User: The target is a BadM/Rrf2 family transcriptional regulator from Sulfurimonas: MPLISTKGSYGLAAICELSKRKENSPMQIKEIALNANVPQNYLEQLLGKLRRAGLVESIRGAKGGYILARPPQDIKILDILMALEDDLKIVDTLVEHPILKLFFEDASESVKSIFNINMMELSAYQNKFLNYNI

The starting design is a 63-residue minibinder: MEELIQQLANLEEARADFVDLDAELVRENGASPEQLRKFREGIAEFDEMEARLRERLARELAQ

Structure prediction before any mutation:
């Protein structure tokens, strides 16, 4: 099993689309699904999980949709992954060896700290994508 | 070609998760006609996306 599943990457893509909205204006689920290339009815389920985790809010009405529940600088990639994934494991099996157990626990915390990047920091990668030639 | 194969694998993983999530909702709340319709629409979306990826893969294999 990869560390980040497809649902995790789709959830990140959806939050990325919402983070692009000027003044946190609502984005309709159809537009999010199109831009993130995610099946809309599946995305509805993922957004439900993200809303229950306090990362997005739904706005009712004709001008409604989804918004971020917090500013992008206050939303970490780790928050999104923890809302959608069971656990961020680097080892798929139970480690019984006492020294290796401590080592893998420390490694797991280090991996989680790498995902402690907020959505504003992630947006800097947009310039890298605009400039790809490989 | 490797990217298309990975995209198909990702799509199948997401389809399996969607099926599991629907099964949980049905177990908790029962199957309403609206929920069944949303499930069928979602599966159709997955089928369409898969068909497009498989068509692209077939074209690359023919080259």
């Amino acid at each position: 099993m990869p560390l980040i599943s497809t649902k995790g990457s789709y959830g990140l893509a959806a939050i990325c689309e919402l983070s692009k909205r000027k003044e946190n204006s609502p984005m309709q689920i159809k537009e999010i699904a199109l831009n993130a290339n995610v099946p809309q009815n599946y995305l509805e389920q993922l957004l439900g999980k993200l809303r229950r985790a306090g990362l997005v809010e739904s706005i009712r009405g004709a001008k409604g949709g989804y918004i971020l529940a917090r500013p992008p600088q206050d939303i970490k990639i780790l928050d999104i992954l923890m809302a959608l994934e069971d656990d961020l494991k680097i080892v798929d099996t139970l480690v019984e060896h006492p020294i290796l157990k401590l080592f893998f626990e420390d490694a797991s915390e280090s991996v989680k700290s790498i995902f402690n990047i907020n959505m504003m920091e992630l947006s800097a990668y947009q310039n890298k994508f605009l400039n790809y030639n490989i | 070609m490797e990217e298309l194969i990975q995209q198909l694998a990702n799509l199948e993983e997401a389809r399996a998760d969607f099926v599991d999530l629907d099964a949980e909702l049905v177990r908790e709340n029962g199957a309403s006609p609206e929920q069944l319709r949303k499930f069928r629409e979602g599966i159709a979306e997955f089928d369409e996306m898969e068909a497009r990826l498989r068509e692209r893969l077939a074209r690359e294999l023919a080259q």

Where do they meet?

Reply: Binder helix 1 lies against target T6, K7, Y10, N41, Y42 and Q45. Helix 2 meets the target's loop residues N37 and P39 and helical residues Q40, N41, Y42 and E44. All structures and binding effects here are computed, and none has been tested experimentally.

User: What does M49→L do in the first trial?

Reply: Predicted affinity falls. Methionine touches target N37 and P39, while leucine keeps only P39, perhaps because its shorter, branched chain covers less of the loop. M49 stays.

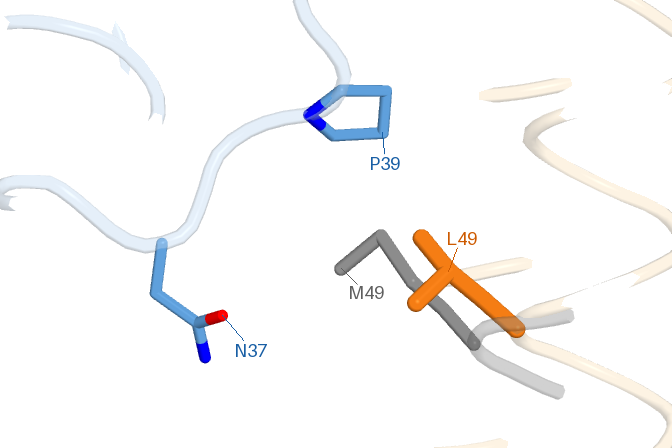
M49→L beside target N37 and P39, with the old side chain gray, the new one orange and target residues blue. These views use one predicted model apiece and draw its polar contacts as dashes; the text goes by what most predictions agree on, which may be fewer bonds.

User: And D17→W with K38→A?

Reply: The pair is strongly disfavored by the calculation. Binder D17 has a salt bridge to target K7 and a hydrogen bond to target Y42, while binder K38 pairs with target E44. The variant removes both charges and cannot be placed reliably, leaving each replacement's share unknown.

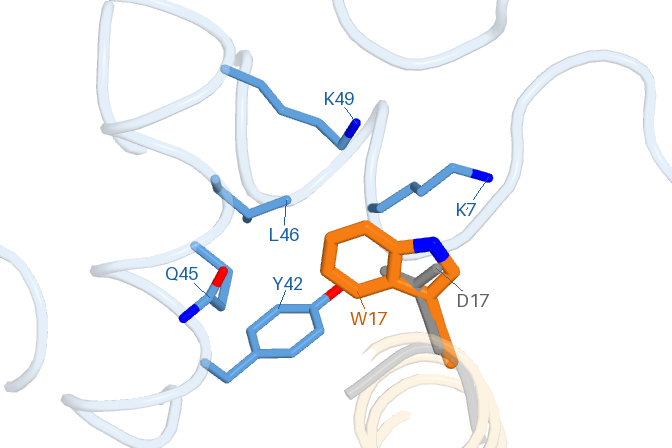
D17→W near target K7, Y42 and Q45.

User: What about E45→Q?

Reply: It is predicted to strengthen binding and enters the working design. Both side chains hydrogen-bond to target N41 and the backbone of Q40 and N41, but packing shifts from target P39 and Q40 to N41. Binder L11 now touches target P39, and binder K38 and E41 gain hydrogen bonds to target N41. A neutral amide, able to donate as well as accept hydrogen bonds, may fit this spot better.

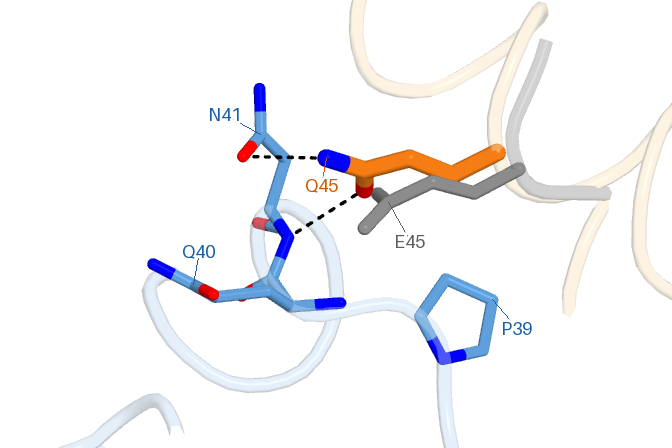
E45→Q beside target P39, Q40 and N41.

User: How do F18→P and F46→W fare together?

Reply: Predicted affinity is far lower. Binder F18 rests against target N41, Y42 and Q45, and binder F46 against target P39 and Y42. No dependable complex emerges with the replacements. Proline may disrupt helix 1, or tryptophan may crowd the interface.

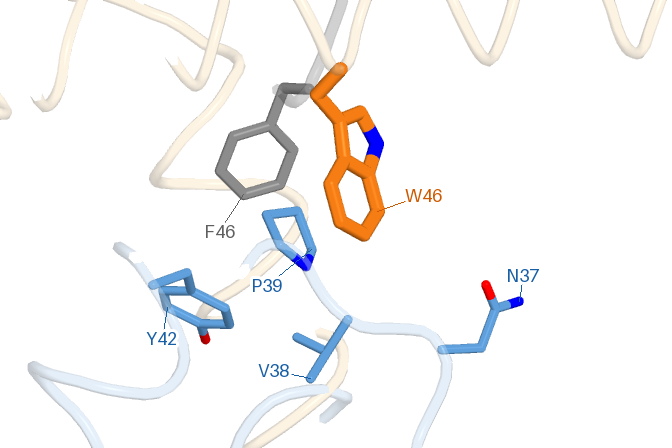
F46→W, overlaid on the earlier design's pose, near target P39 and Y42.

User: What follows from Q45→H in the binder?

Reply: It underperforms badly in silico. Histidine touches only target P39, giving up glutamine's hydrogen bonds to target Q40 and N41, and binder L11 and E41 lose their contacts too. The rigid ring probably cannot reproduce the amide's geometry.

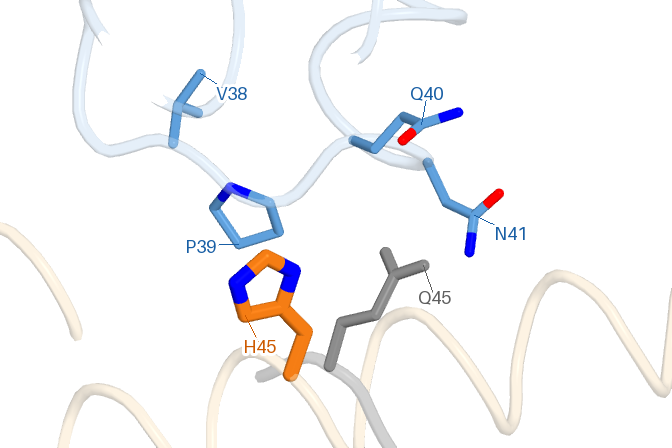
Binder Q45→H beside target P39, Q40 and N41.

User: And D17→Q?

Reply: Predicted affinity falls sharply. Glutamine hydrogen-bonds to target S5, T6, Y42 and the K7 backbone, but aspartate's salt bridge to K7 is gone. Binder E13 and Q45 also lose some hydrogen bonding. The new polar contacts apparently cannot repay these losses.

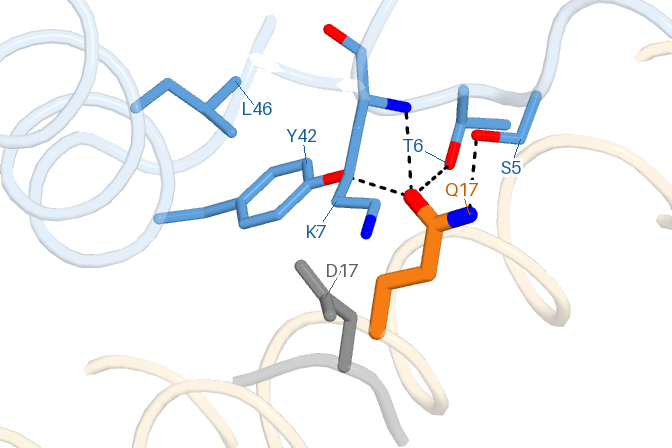
D17→Q among target S5, T6, K7 and Y42.

User: What happens with D17→W and F18→Y?

Reply: Predicted affinity is about level, so neither is kept from this trial. Tryptophan trades aspartate's salt bridge and hydrogen bond for broader packing across target K7, Y42, Q45, L46 and K49. Tyrosine retains phenylalanine's neighbors. Gains and losses may cancel.

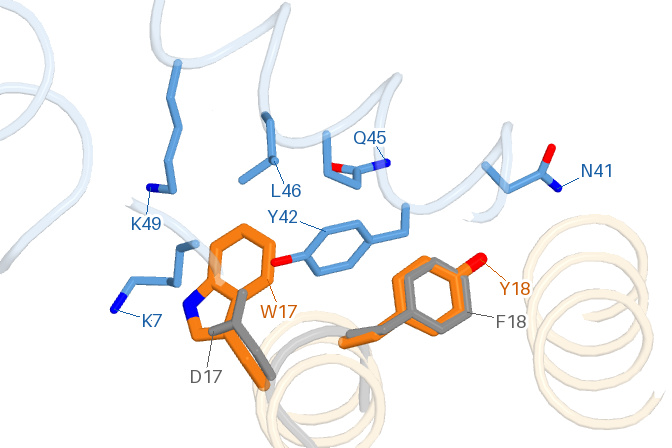
D17→W and F18→Y with target K7, N41, Y42, Q45, L46 and K49.

User: How about E13→Y?

Reply: The calculation shows no clear preference, and E13 stays. Tyrosine still lies against target T6 but lacks glutamate's hydrogen bonds to it. Among several shifts elsewhere, a new salt bridge from binder E24 to target K49 may compensate.

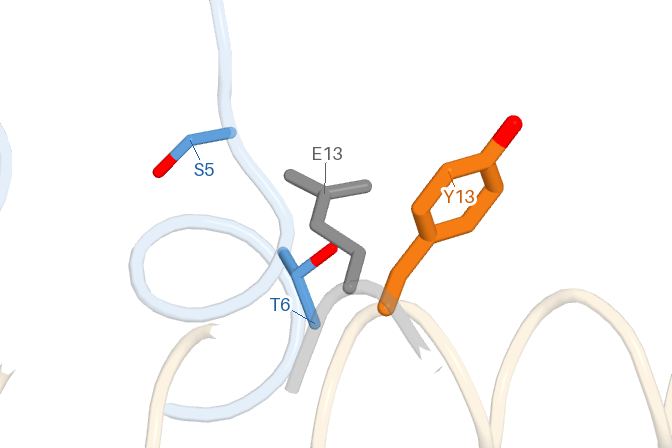
E13→Y beside target S5 and T6.

User: And F18→Y alone?

Reply: Predicted affinity rises, and Y18 joins the working design. Either ring sits against target N41, Y42 and Q45, so the contacts don't explain the gain. The result suggests that D17→W offsets this benefit when the two are paired.

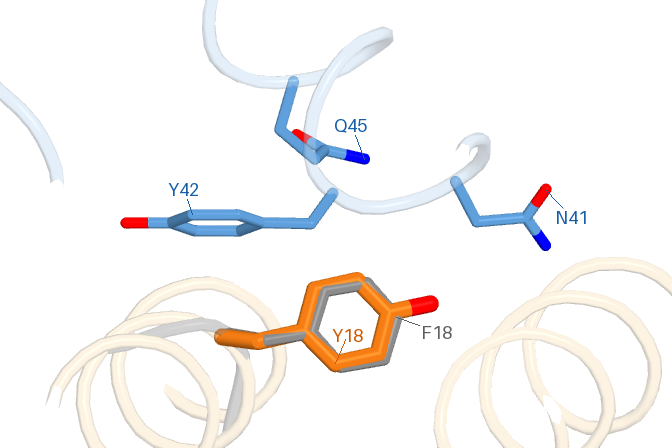
F18→Y against target N41, Y42 and Q45.

User: What does A14→E do?

Reply: It is predicted to weaken binding greatly. Alanine nestles against target Y10 and Y42, whereas the glutamate variant has no reliable placement. A longer, charged side chain probably fits poorly against those aromatic rings.

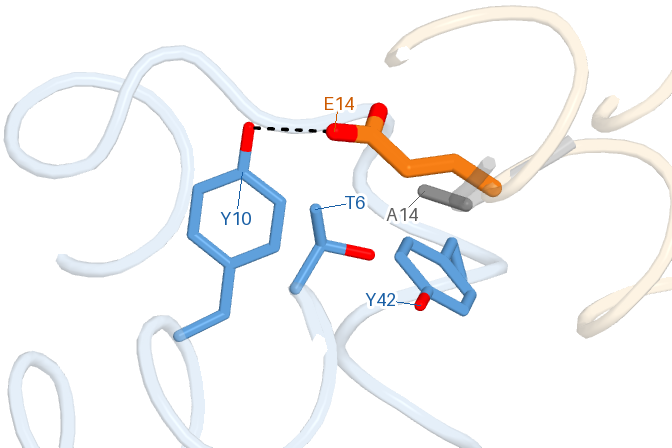
A14→E near target T6, Y10 and Y42.

User: And G42→S with M49→S?

Reply: This pair underperforms by a wide margin in silico. In the working design, G42 grazes target N41 and M49 spans target N37, V38 and P39. The variant's binding arrangement is uncertain. Serine could crowd the first position, cost nonpolar packing at the second, or both.

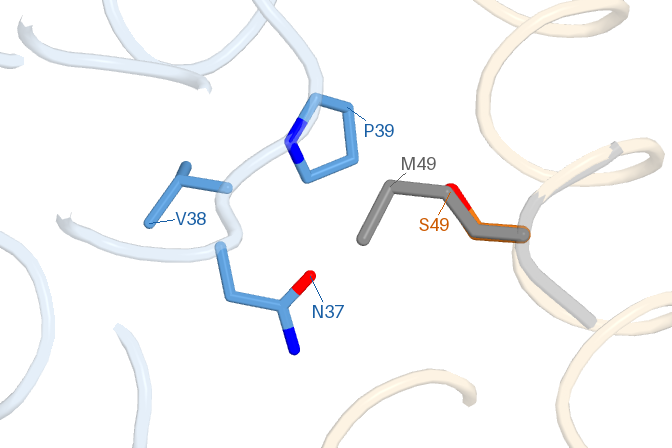
M49→S, overlaid on the earlier design's pose, beside target N37, V38 and P39.

User: What about L21→N with K38→H?

Reply: Together they outperform the working design in silico, and both are carried forward. Leucine only brushes the target, while asparagine packs against target Q45 and hydrogen-bonds to it. Histidine swaps lysine's salt bridge with target E44 for a hydrogen bond, keeps the backbone hydrogen bond with target N41 and adds packing there. Binder N10, Y18 and Q45 gain contacts too. A closer polar fit may be responsible, though neither replacement is tested alone.

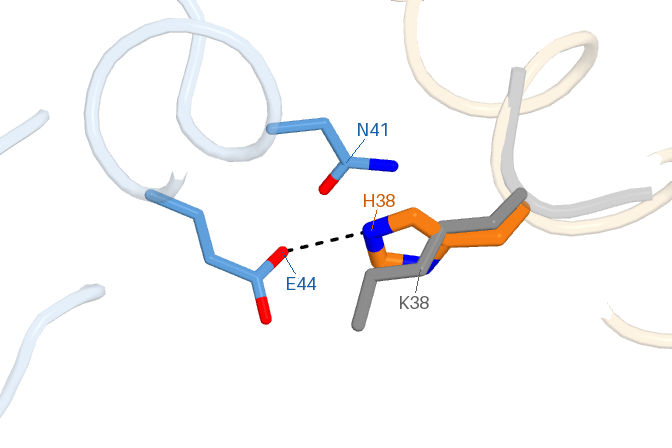
K38→H beside target N41 and E44.

User: How does F46→I compare?

Reply: Predicted affinity hardly moves, and F46 remains. Isoleucine keeps the contact with target P39 but loses the one with Y42, suggesting that nonpolar packing against the proline may suffice.

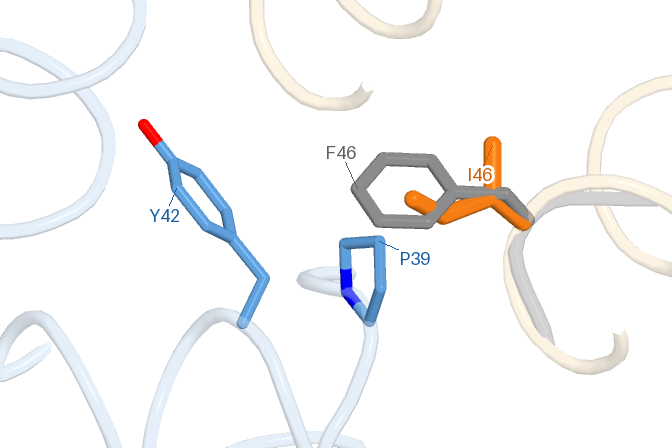
F46→I near target P39 and Y42.

User: And E13→F with D17→W?

Reply: The calculation heavily disfavors them. They remove the binder carboxylates that bond to target T6, K7 and Y42, and no trustworthy complex results. Losing both polar anchors at once may be too costly.

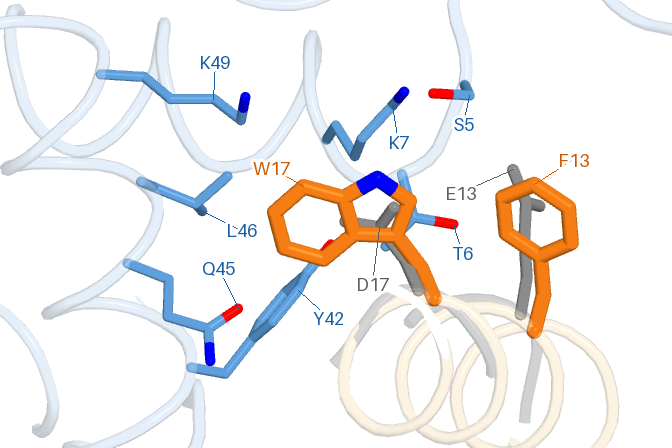
E13→F and D17→W near target T6, K7 and Y42.

User: What does L25→M change?

Reply: Predicted binding is essentially the same, so L25 stays. Neither side chain holds a steady contact with the target, which probably explains why.

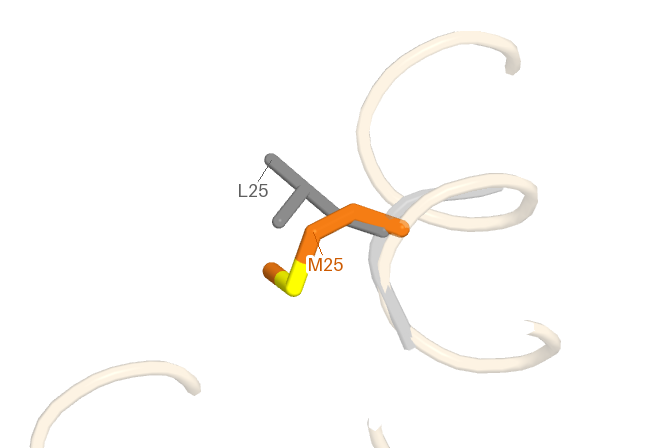
L25→M, with no target residue close enough to draw.

User: How about G42→A?

Reply: Predicted affinity is much lower. Glycine just reaches target N41, and with alanine the binder has no well-defined position. Even a methyl group may be too bulky here, which would also fit the serine trial.

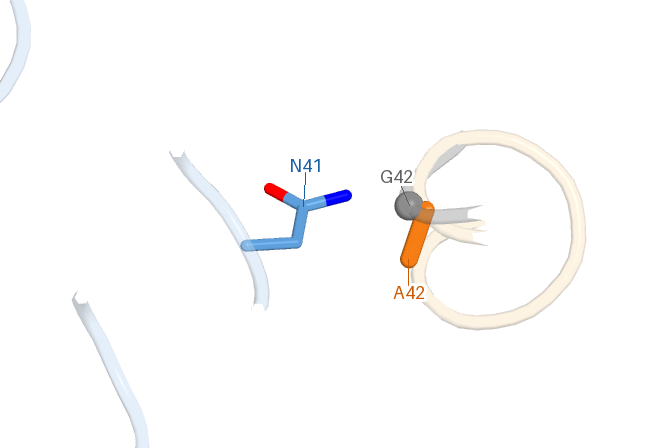
G42→A beside target N41.

User: And D17→W with Q45→T in the binder?

Reply: They are predicted to weaken binding substantially. Aspartate's salt bridge to target K7 becomes impossible, and threonine may be too short to make glutamine's hydrogen bonds to target Q40 and N41. The modeled complex is too uncertain to show new contacts, and the two effects cannot be separated.

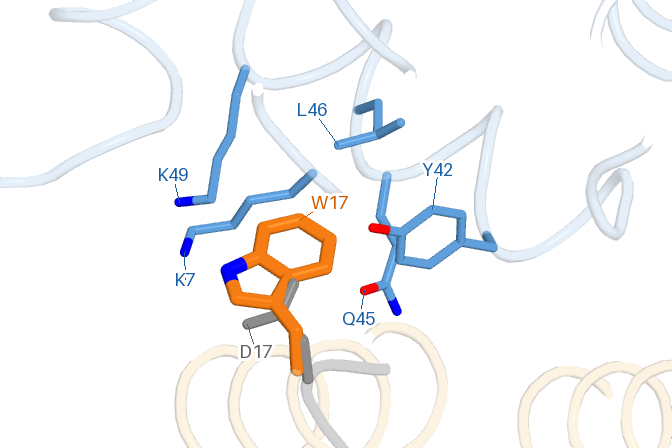
D17→W near target K7, Y42, Q45 and K49.

User: Which design comes out best overall?

Reply: The one carrying F18→Y, L21→N, K38→H and E45→Q: MEELIQQLANLEEARADYVDNDAELVRENGASPEQLRHFREGIAQFDEMEARLRERLARELAQ

Its predicted affinity is far higher than the starting design's, and its interface is modeled with confidence.

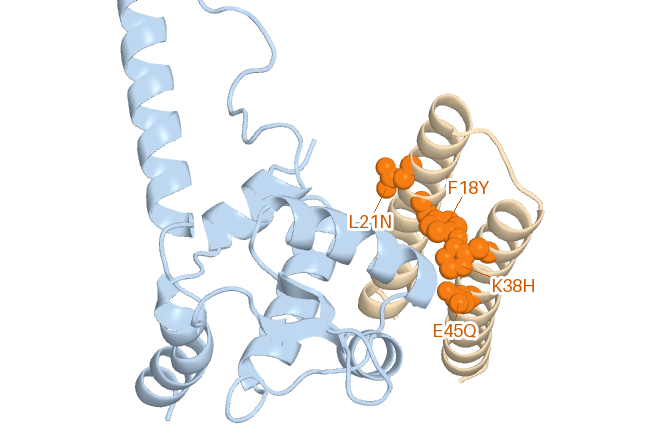
The final complex, with the target pale blue, the binder pale orange and side chains that differ from the start as orange spheres.

User: So what does this target want from a binder?

Reply: On helix 1, the predictions favor a small A14 against target Y10 and Y42, an acidic D17 facing target K7, and Y18 across target N41, Y42 and Q45. They also favor polar N21 and H38 as a pair, reaching target Q45, N41 and E44. On helix 2, they favor glycine at 42, glutamine at 45 to hydrogen-bond with target Q40 and N41, and a long, flexible M49 over the target loop. Binder position 46 accepts phenylalanine or isoleucine against target P39, position 13 tolerates tyrosine, and position 25 tolerates methionine.

The predictions argue against glutamate at binder position 14, added bulk at 42, histidine at 45 and shorter side chains at 49. They also discourage giving up the charge at 17 merely to gain contacts, since no variant that does so outperforms the working design in silico.